Mutating a minibinder against a Cytophagales fibronectin type III domain-containing protein

The starting binder covers a largely nonpolar patch of strands and adjoining loops on its target, a fibronectin type III domain-containing protein from Cytophagales. All structures and outcomes here come from computational prediction, and none is measured.

Target sequence: MTIQKVITGFARLRDEDLNTFTQNILNKMTGNTNFVTPAPALADVETSLKDYQAALAHAKGGTKEATSLKREKRAALEALLRDLAAYVQVTGKNNSTVLLSSGFDLRKASTPIGILAKPVAVKIVPGPNPGSVRISVERIAGADSYIFQYVEAPALPTSLWHTKAATARTITIDNLTIGKEYAFRIGAVGSDPTIVYSEVLTKFIA

Starting binder, 71 residues: DEYEDLMKDEIIEFIHDLIVDRLGDKPKTPSEFMKVYSKKINKYLVYVNNSKQLKIAKALIKIEVERILAQ

Co-folded model of the target and the binder:
């Protein structure tokens, strides 16, 4: 799912570009049936634009006072545009045609994946040496690493799991005691702080 | 393997120190922990320059946070 976001990076625009951008917003939003009750009112945005234009022209004279006034008027205009962008976003929701009709630009925003799926396709086979196992898990969407845990069976709530972390979906665990039964589980790790673990699997070590 | 063991030990100590130094109610969930200590965790992670090791360090932090909050 792609979320459409109204771009609000006005502070990076050159003075003339901000003026042109604001005029386009006013043109596109005036009479726009998608946005019948703009907040702030378009008249307020237009008044602020006119104040900014006057200050911009005055600042070409080069005094520190004129430059300071221009910055003040620019900041006031940017604040109104940010509020207007918020109104546009709320009103247009995720409808890109409606959002674009405002004259604002859009960017795509990814949705956070959230809590990952529980690993269920876990395989444990003998490793290359005695006392070793090869543990693998099928890819979990959104996982960027995996936690492989093991402990001598039975696994208890108080067990202190040995932990290996890897970006690979397959690892080898060595130096297990031959003839003993071990419990294993795998957790998928992504952006969410929560780790979701597989069911515990047991294996006798050869 | 030896490097991963040293990094695990560093992270265990780092997370323990975050909890010990807290003067208020401790975070109750991993999500709350990560929010409360985000600046300190990010500062620790600045020194992990390898992309693969960064993912591993983040995973080890998350497992240790889970463990220490379960105590």

The binder's third helix makes most of the initial contacts, lying across target I147, A165 and V189 and reaching P193, I195 and Y197. Each mutation is made on the best design so far, called the baseline, and compared with it.

1. The first mutation is I to L at position 63, in the third helix, where isoleucine rests against target I147, I195 and Y197. Predicted affinity increases greatly, and this design becomes the baseline. L63 keeps target I147 and I195 but trades Y197 for T163, while binder I56 gains contact with target A166. Leucine branches farther from the backbone, which may suit both the helix and this nonpolar patch.

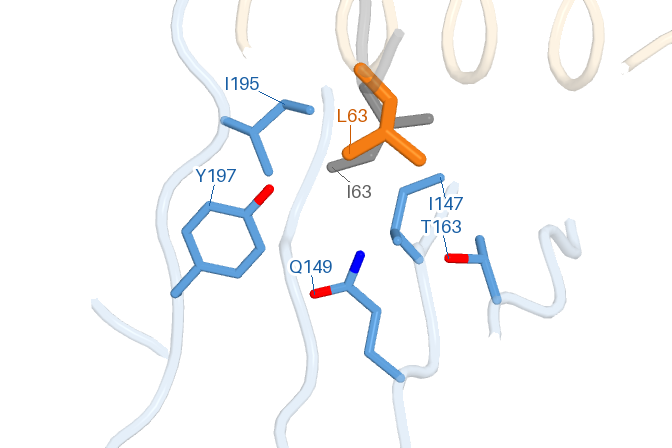
I to L at position 63, with the old side chain gray, the new one orange, and target residues including I147, T163 and I195 blue. These views use one predicted model apiece and draw its polar contacts as dashes; the text counts only contacts that most of the models share.

2. A to T at position 59 changes a third-helix residue that sits on target I147 and V189. Predicted binding is much weaker, so alanine stays. T59 keeps both contacts and hydrogen-bonds to target S145, but binder K52 loses target T167 and binder K62 loses target I195. The branched side chain probably keeps the helix from seating closely.

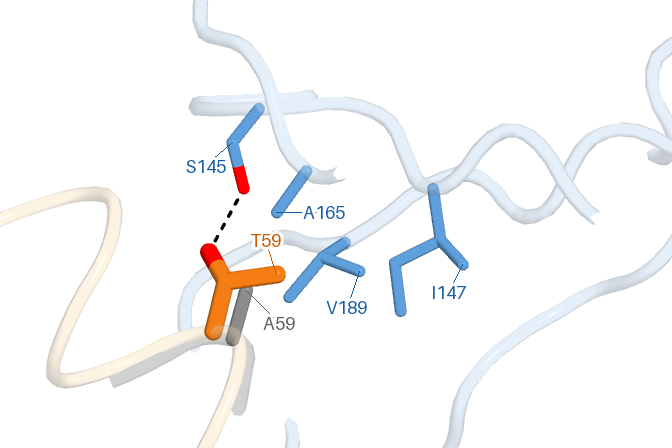
A to T at position 59, with target S145, I147, A165 and V189.

3. A to E at position 59 places a carboxylate where alanine meets target I147 and V189. The predicted effect is strongly negative, and the mutation is dropped. The binder cannot be placed reliably, leaving its contacts unknown. Together with the threonine result, this suggests little tolerance here for larger, more polar side chains.

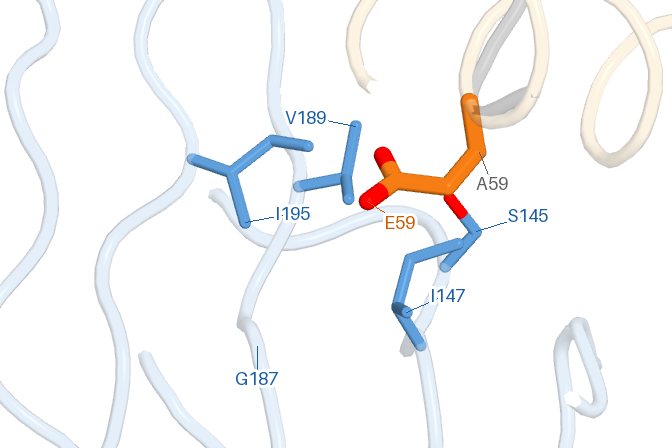
A to E at position 59, overlaid on the baseline pose near target S145, I147 and V189.

4. K to R at position 62 alters a third-helix lysine that hydrogen-bonds to the backbone of target G190 and lies against P193 and I195. Predicted affinity decreases, and lysine is retained. R62 adds hydrogen bonds to the target backbone at S191 and D192, but the binder shifts. Its D1 loses a salt bridge to target K164, and its P30 leaves target P193. These losses may outweigh the new bonds.

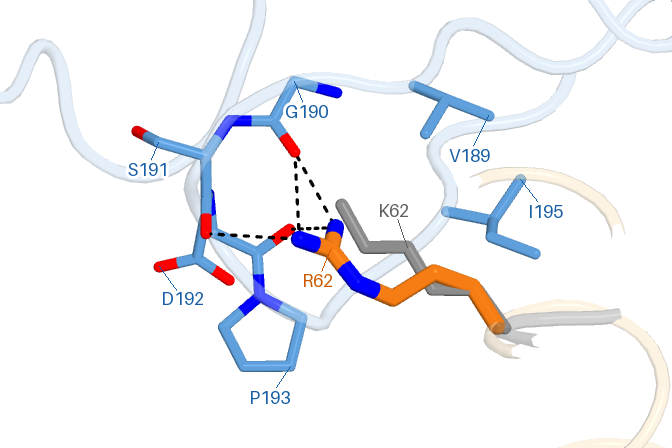
K to R at position 62, with the old binder overlaid on the new pose beside target G190, S191, D192 and P193.

5. K to L at position 55 removes a charge from the third helix, next to target D144 and T167. Predicted binding is essentially unchanged, and the baseline stands. Leucine touches the same residues, suggesting that lysine's charge adds little despite the nearby aspartate.

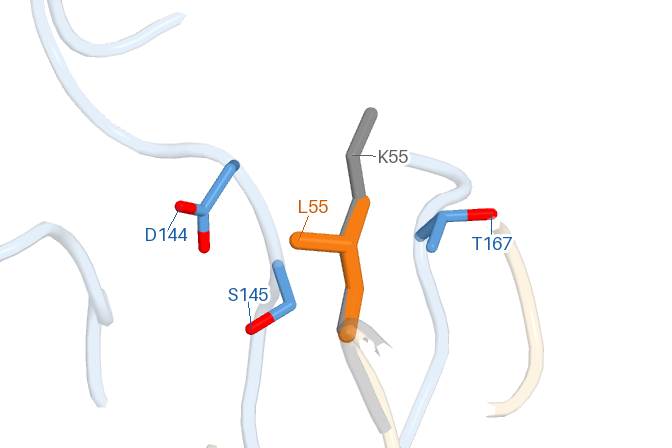
K to L at position 55, with target D144, S145 and T167.

6. L to P at position 63 replaces the leucine touching target I147, T163 and I195. Predicted affinity decreases sharply, so leucine stays. No dependable bound arrangement emerges. Proline lacks the backbone hydrogen needed for helical bonding, so it likely distorts the helix as well as removing leucine's nonpolar reach.

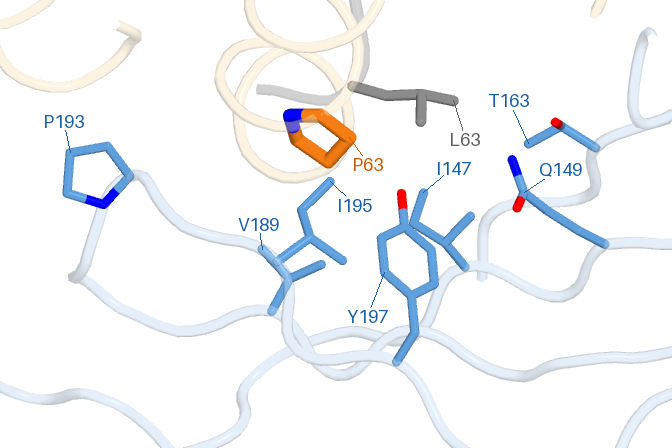
L to P at position 63, overlaid on the baseline pose near target I147, T163 and I195.

7. E to D at position 66 shortens a third-helix side chain that leans on and hydrogen-bonds to target Y197. The predicted effect is negative, and glutamate is kept. D66 only grazes target I195. Binder K62 gains a hydrogen bond to the backbone of target D192, but binder D1 and P30 lose target K164 and P193, respectively. Aspartate seems too short to reach the tyrosine.

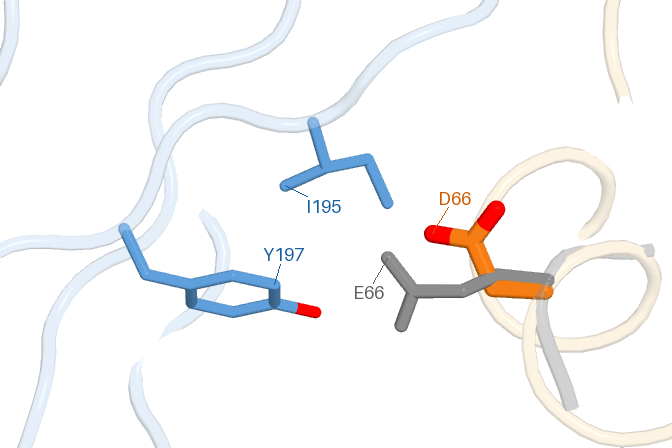
E to D at position 66, with target I195 and Y197.

8. K to R at position 52 changes a residue early in the third helix that touches target T167. Predicted affinity holds about level, leaving the baseline in place. Arginine just brushes T167, and the salt bridge from binder D1 to target K164 disappears, apparently at little cost.

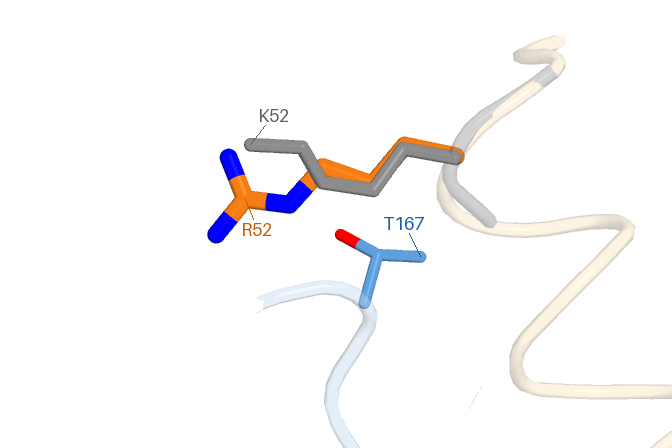
K to R at position 52, with target T167.

9. K to E at position 52 reverses the charge of that same lysine against target T167. The predicted effect is neutral, and the mutation is not kept. Glutamate maintains the contact, so charge appears to matter little here.

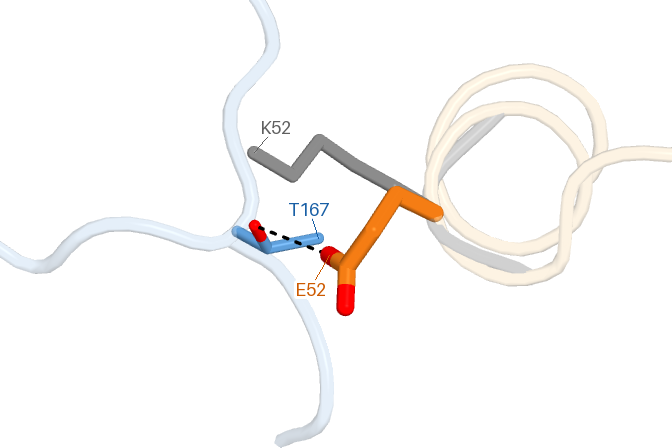
K to E at position 52, with target T167.

10. K to Q at position 62 puts a neutral amide where lysine meets target G190, P193 and I195. Predicted binding is weaker, and the baseline stands. Glutamine preserves these contacts, including the backbone hydrogen bond, yet binder D1 and P30 again lose target K164 and P193. As with arginine, the cost may lie elsewhere in the interface, although design 8 argues against blaming the salt bridge alone.

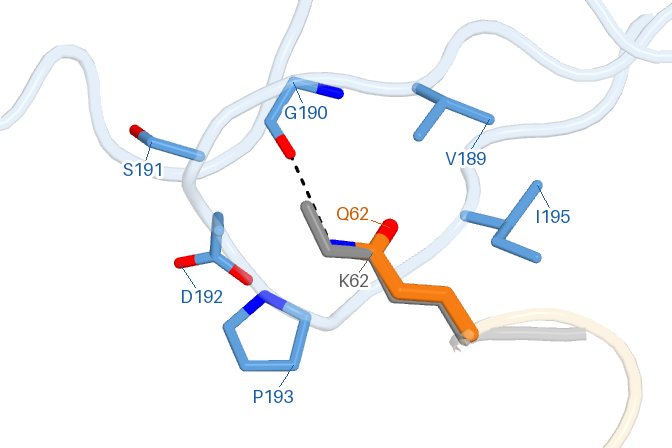
K to Q at position 62, with target G190, P193 and I195.

11. E to M at position 66 swaps the hydrogen-bond partner of target Y197 for a nonpolar side chain. Predicted affinity decreases, so glutamate stays. Methionine settles against target T194 and I195, while binder K62 and L63 both lose I195 and binder D1 loses its salt bridge. Both replacements at position 66 give up target Y197, suggesting that this contact helps in the current pose.

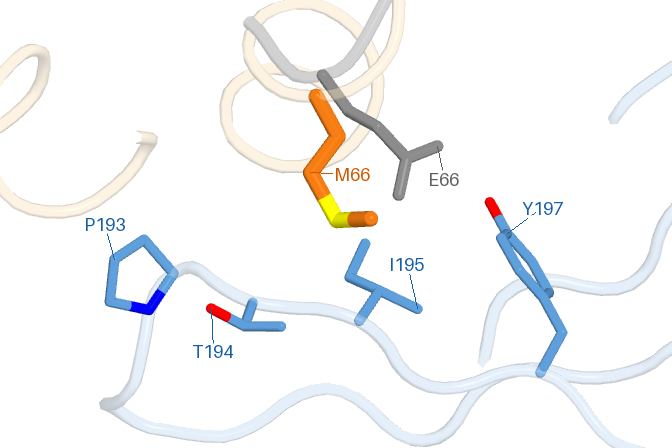
E to M at position 66, with target T194, I195 and Y197.

12. P to Y at position 27 changes a binder loop residue with no persistent target contact. Predicted binding is much stronger, and this design becomes the baseline. Y27 has no persistent contact either, but the binder repositions. In its first helix, D5 gains target A11 and R12, and L6 gains target R12. Binder E4 and K8 lose their hydrogen bonds to the target backbone at A165 and T163, and binder D1 loses its salt bridge. The benefit appears indirect, perhaps because replacing proline lets the loop and helices settle differently.

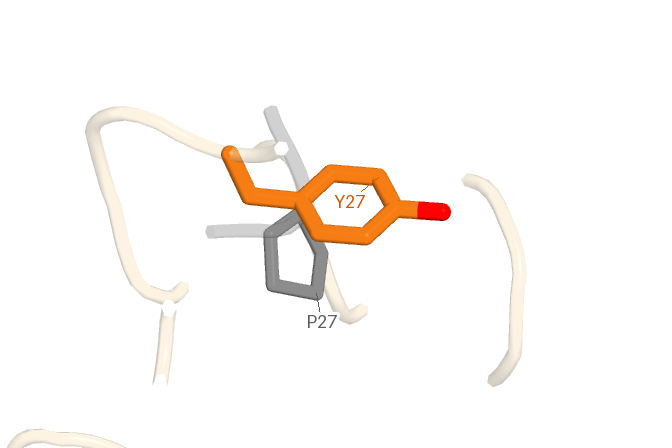
P to Y at position 27, with the old binder overlaid on the new pose and no target residue close enough to draw.

13. K to Q at position 62 recurs on the new baseline, where lysine touches target V189 and P193 and hydrogen-bonds to the backbone of G190 and D192. Predicted affinity is about the same, and lysine remains. Glutamine touches target P193 and bonds to its backbone, while binder D5 loses target R12. The contrast with design 10 suggests that the new pose depends less on this lysine.

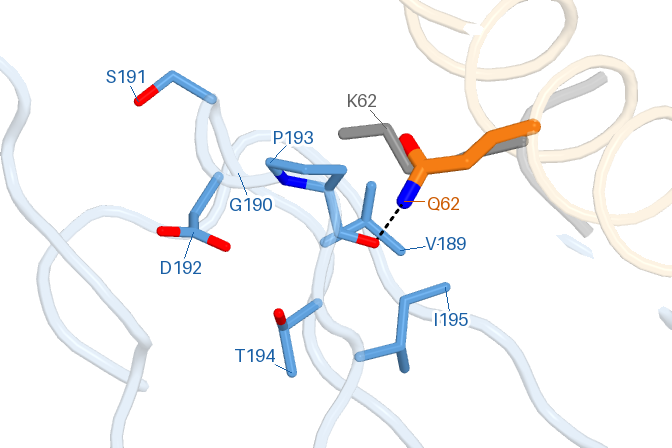
K to Q at position 62, with target V189, G190, D192 and P193.

14. H to I at position 16 replaces a first-helix histidine lying against target T8 and A86. The predicted effect is large and negative, so histidine stays. The binder's placement is too uncertain for contacts to explain this. Branched, nonpolar isoleucine may fit poorly in a space suited to a flat, polar ring.

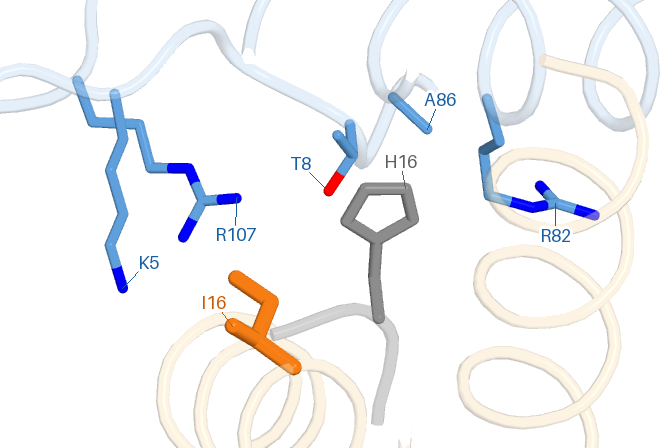
H to I at position 16, overlaid on the baseline pose near target T8, R82 and A86.

15. Y to F at position 37 removes a hydroxyl from a second-helix residue with no stable target contact. There is no appreciable change in predicted binding, and tyrosine is retained. F37 also stays off the interface. Binder H16 gains a hydrogen bond to the backbone of target R82 while binder L63 loses target T163, changes that may offset each other.

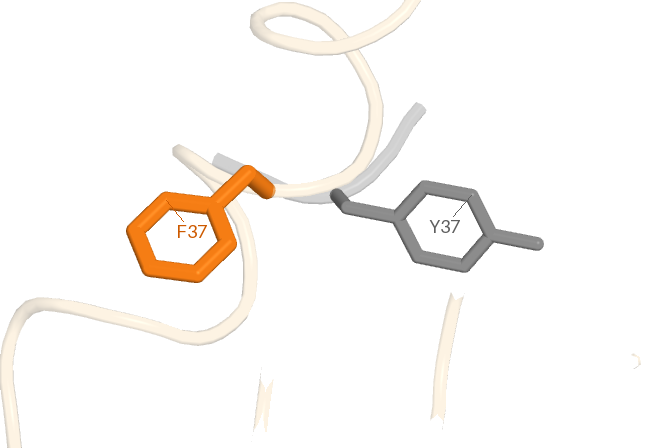
Y to F at position 37, with no target residue close enough to draw.

16. K to Y at position 58 changes a third-helix lysine that does not consistently touch the target. Predicted affinity stays level, and the baseline is kept. Tyrosine finds no lasting partner either, probably because this position lies outside the helix's binding face.

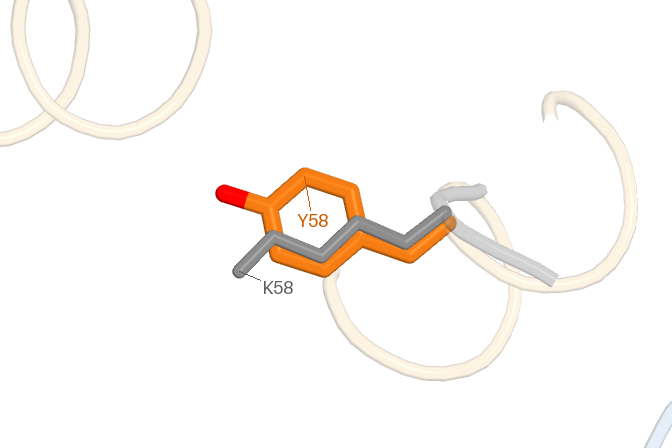
K to Y at position 58, with no target residue close enough to draw.

The best design overall is design 12, which carries I to L at position 63 and P to Y at position 27. Its predicted binding is much stronger than that of the starting binder, and its interface is modelled with confidence.

Final binder: DEYEDLMKDEIIEFIHDLIVDRLGDKYKTPSEFMKVYSKKINKYLVYVNNSKQLKIAKALIKLEVERILAQ

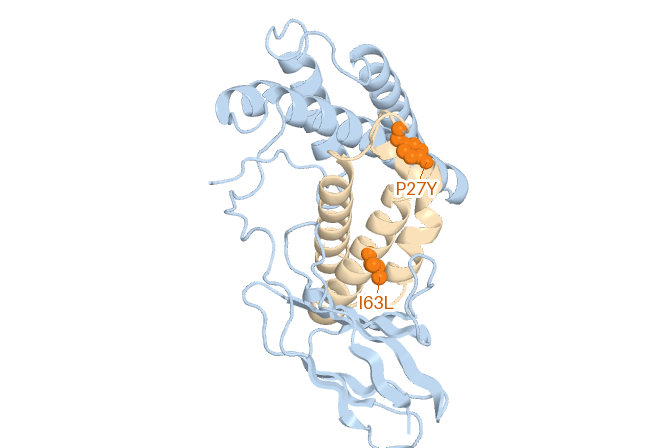
The whole final complex, with the target pale blue, the binder pale orange and the side chains that differ from the start as orange spheres.

The predictions favor a binder that covers two parts of this target. On the strand surface, they favor a closely seated third helix, with small A59 over target I147 and V189 and nonpolar L63 against target I147, T163 and I195. Binder I56 and L60 cover target A165, and binder K62 donates hydrogen bonds to the neighboring target loop, though glutamine does about as well in the final pose.

The other part is more polar. Binder D9 bonds to the target backbone from F10 to R12 and forms a salt bridge with R12. Binder E13 pairs with target R107, binder D17 with target K5 and R107, and binder S31 hydrogen-bonds to target D83. These binder positions are untested by mutation, so the case for their side chains rests on modelled contacts alone. Beside them, histidine is strongly favored over isoleucine at binder position 16, and tyrosine over proline at position 27, outside the interface.

The predictions disfavor larger polar side chains at binder position 59 and proline at 63. In the earlier pose they also disfavor arginine or glutamine at 62 and aspartate or methionine at 66, although E66 is not among the final contacts. The substitutions tried at positions 37, 52, 55 and 58 make little predicted difference.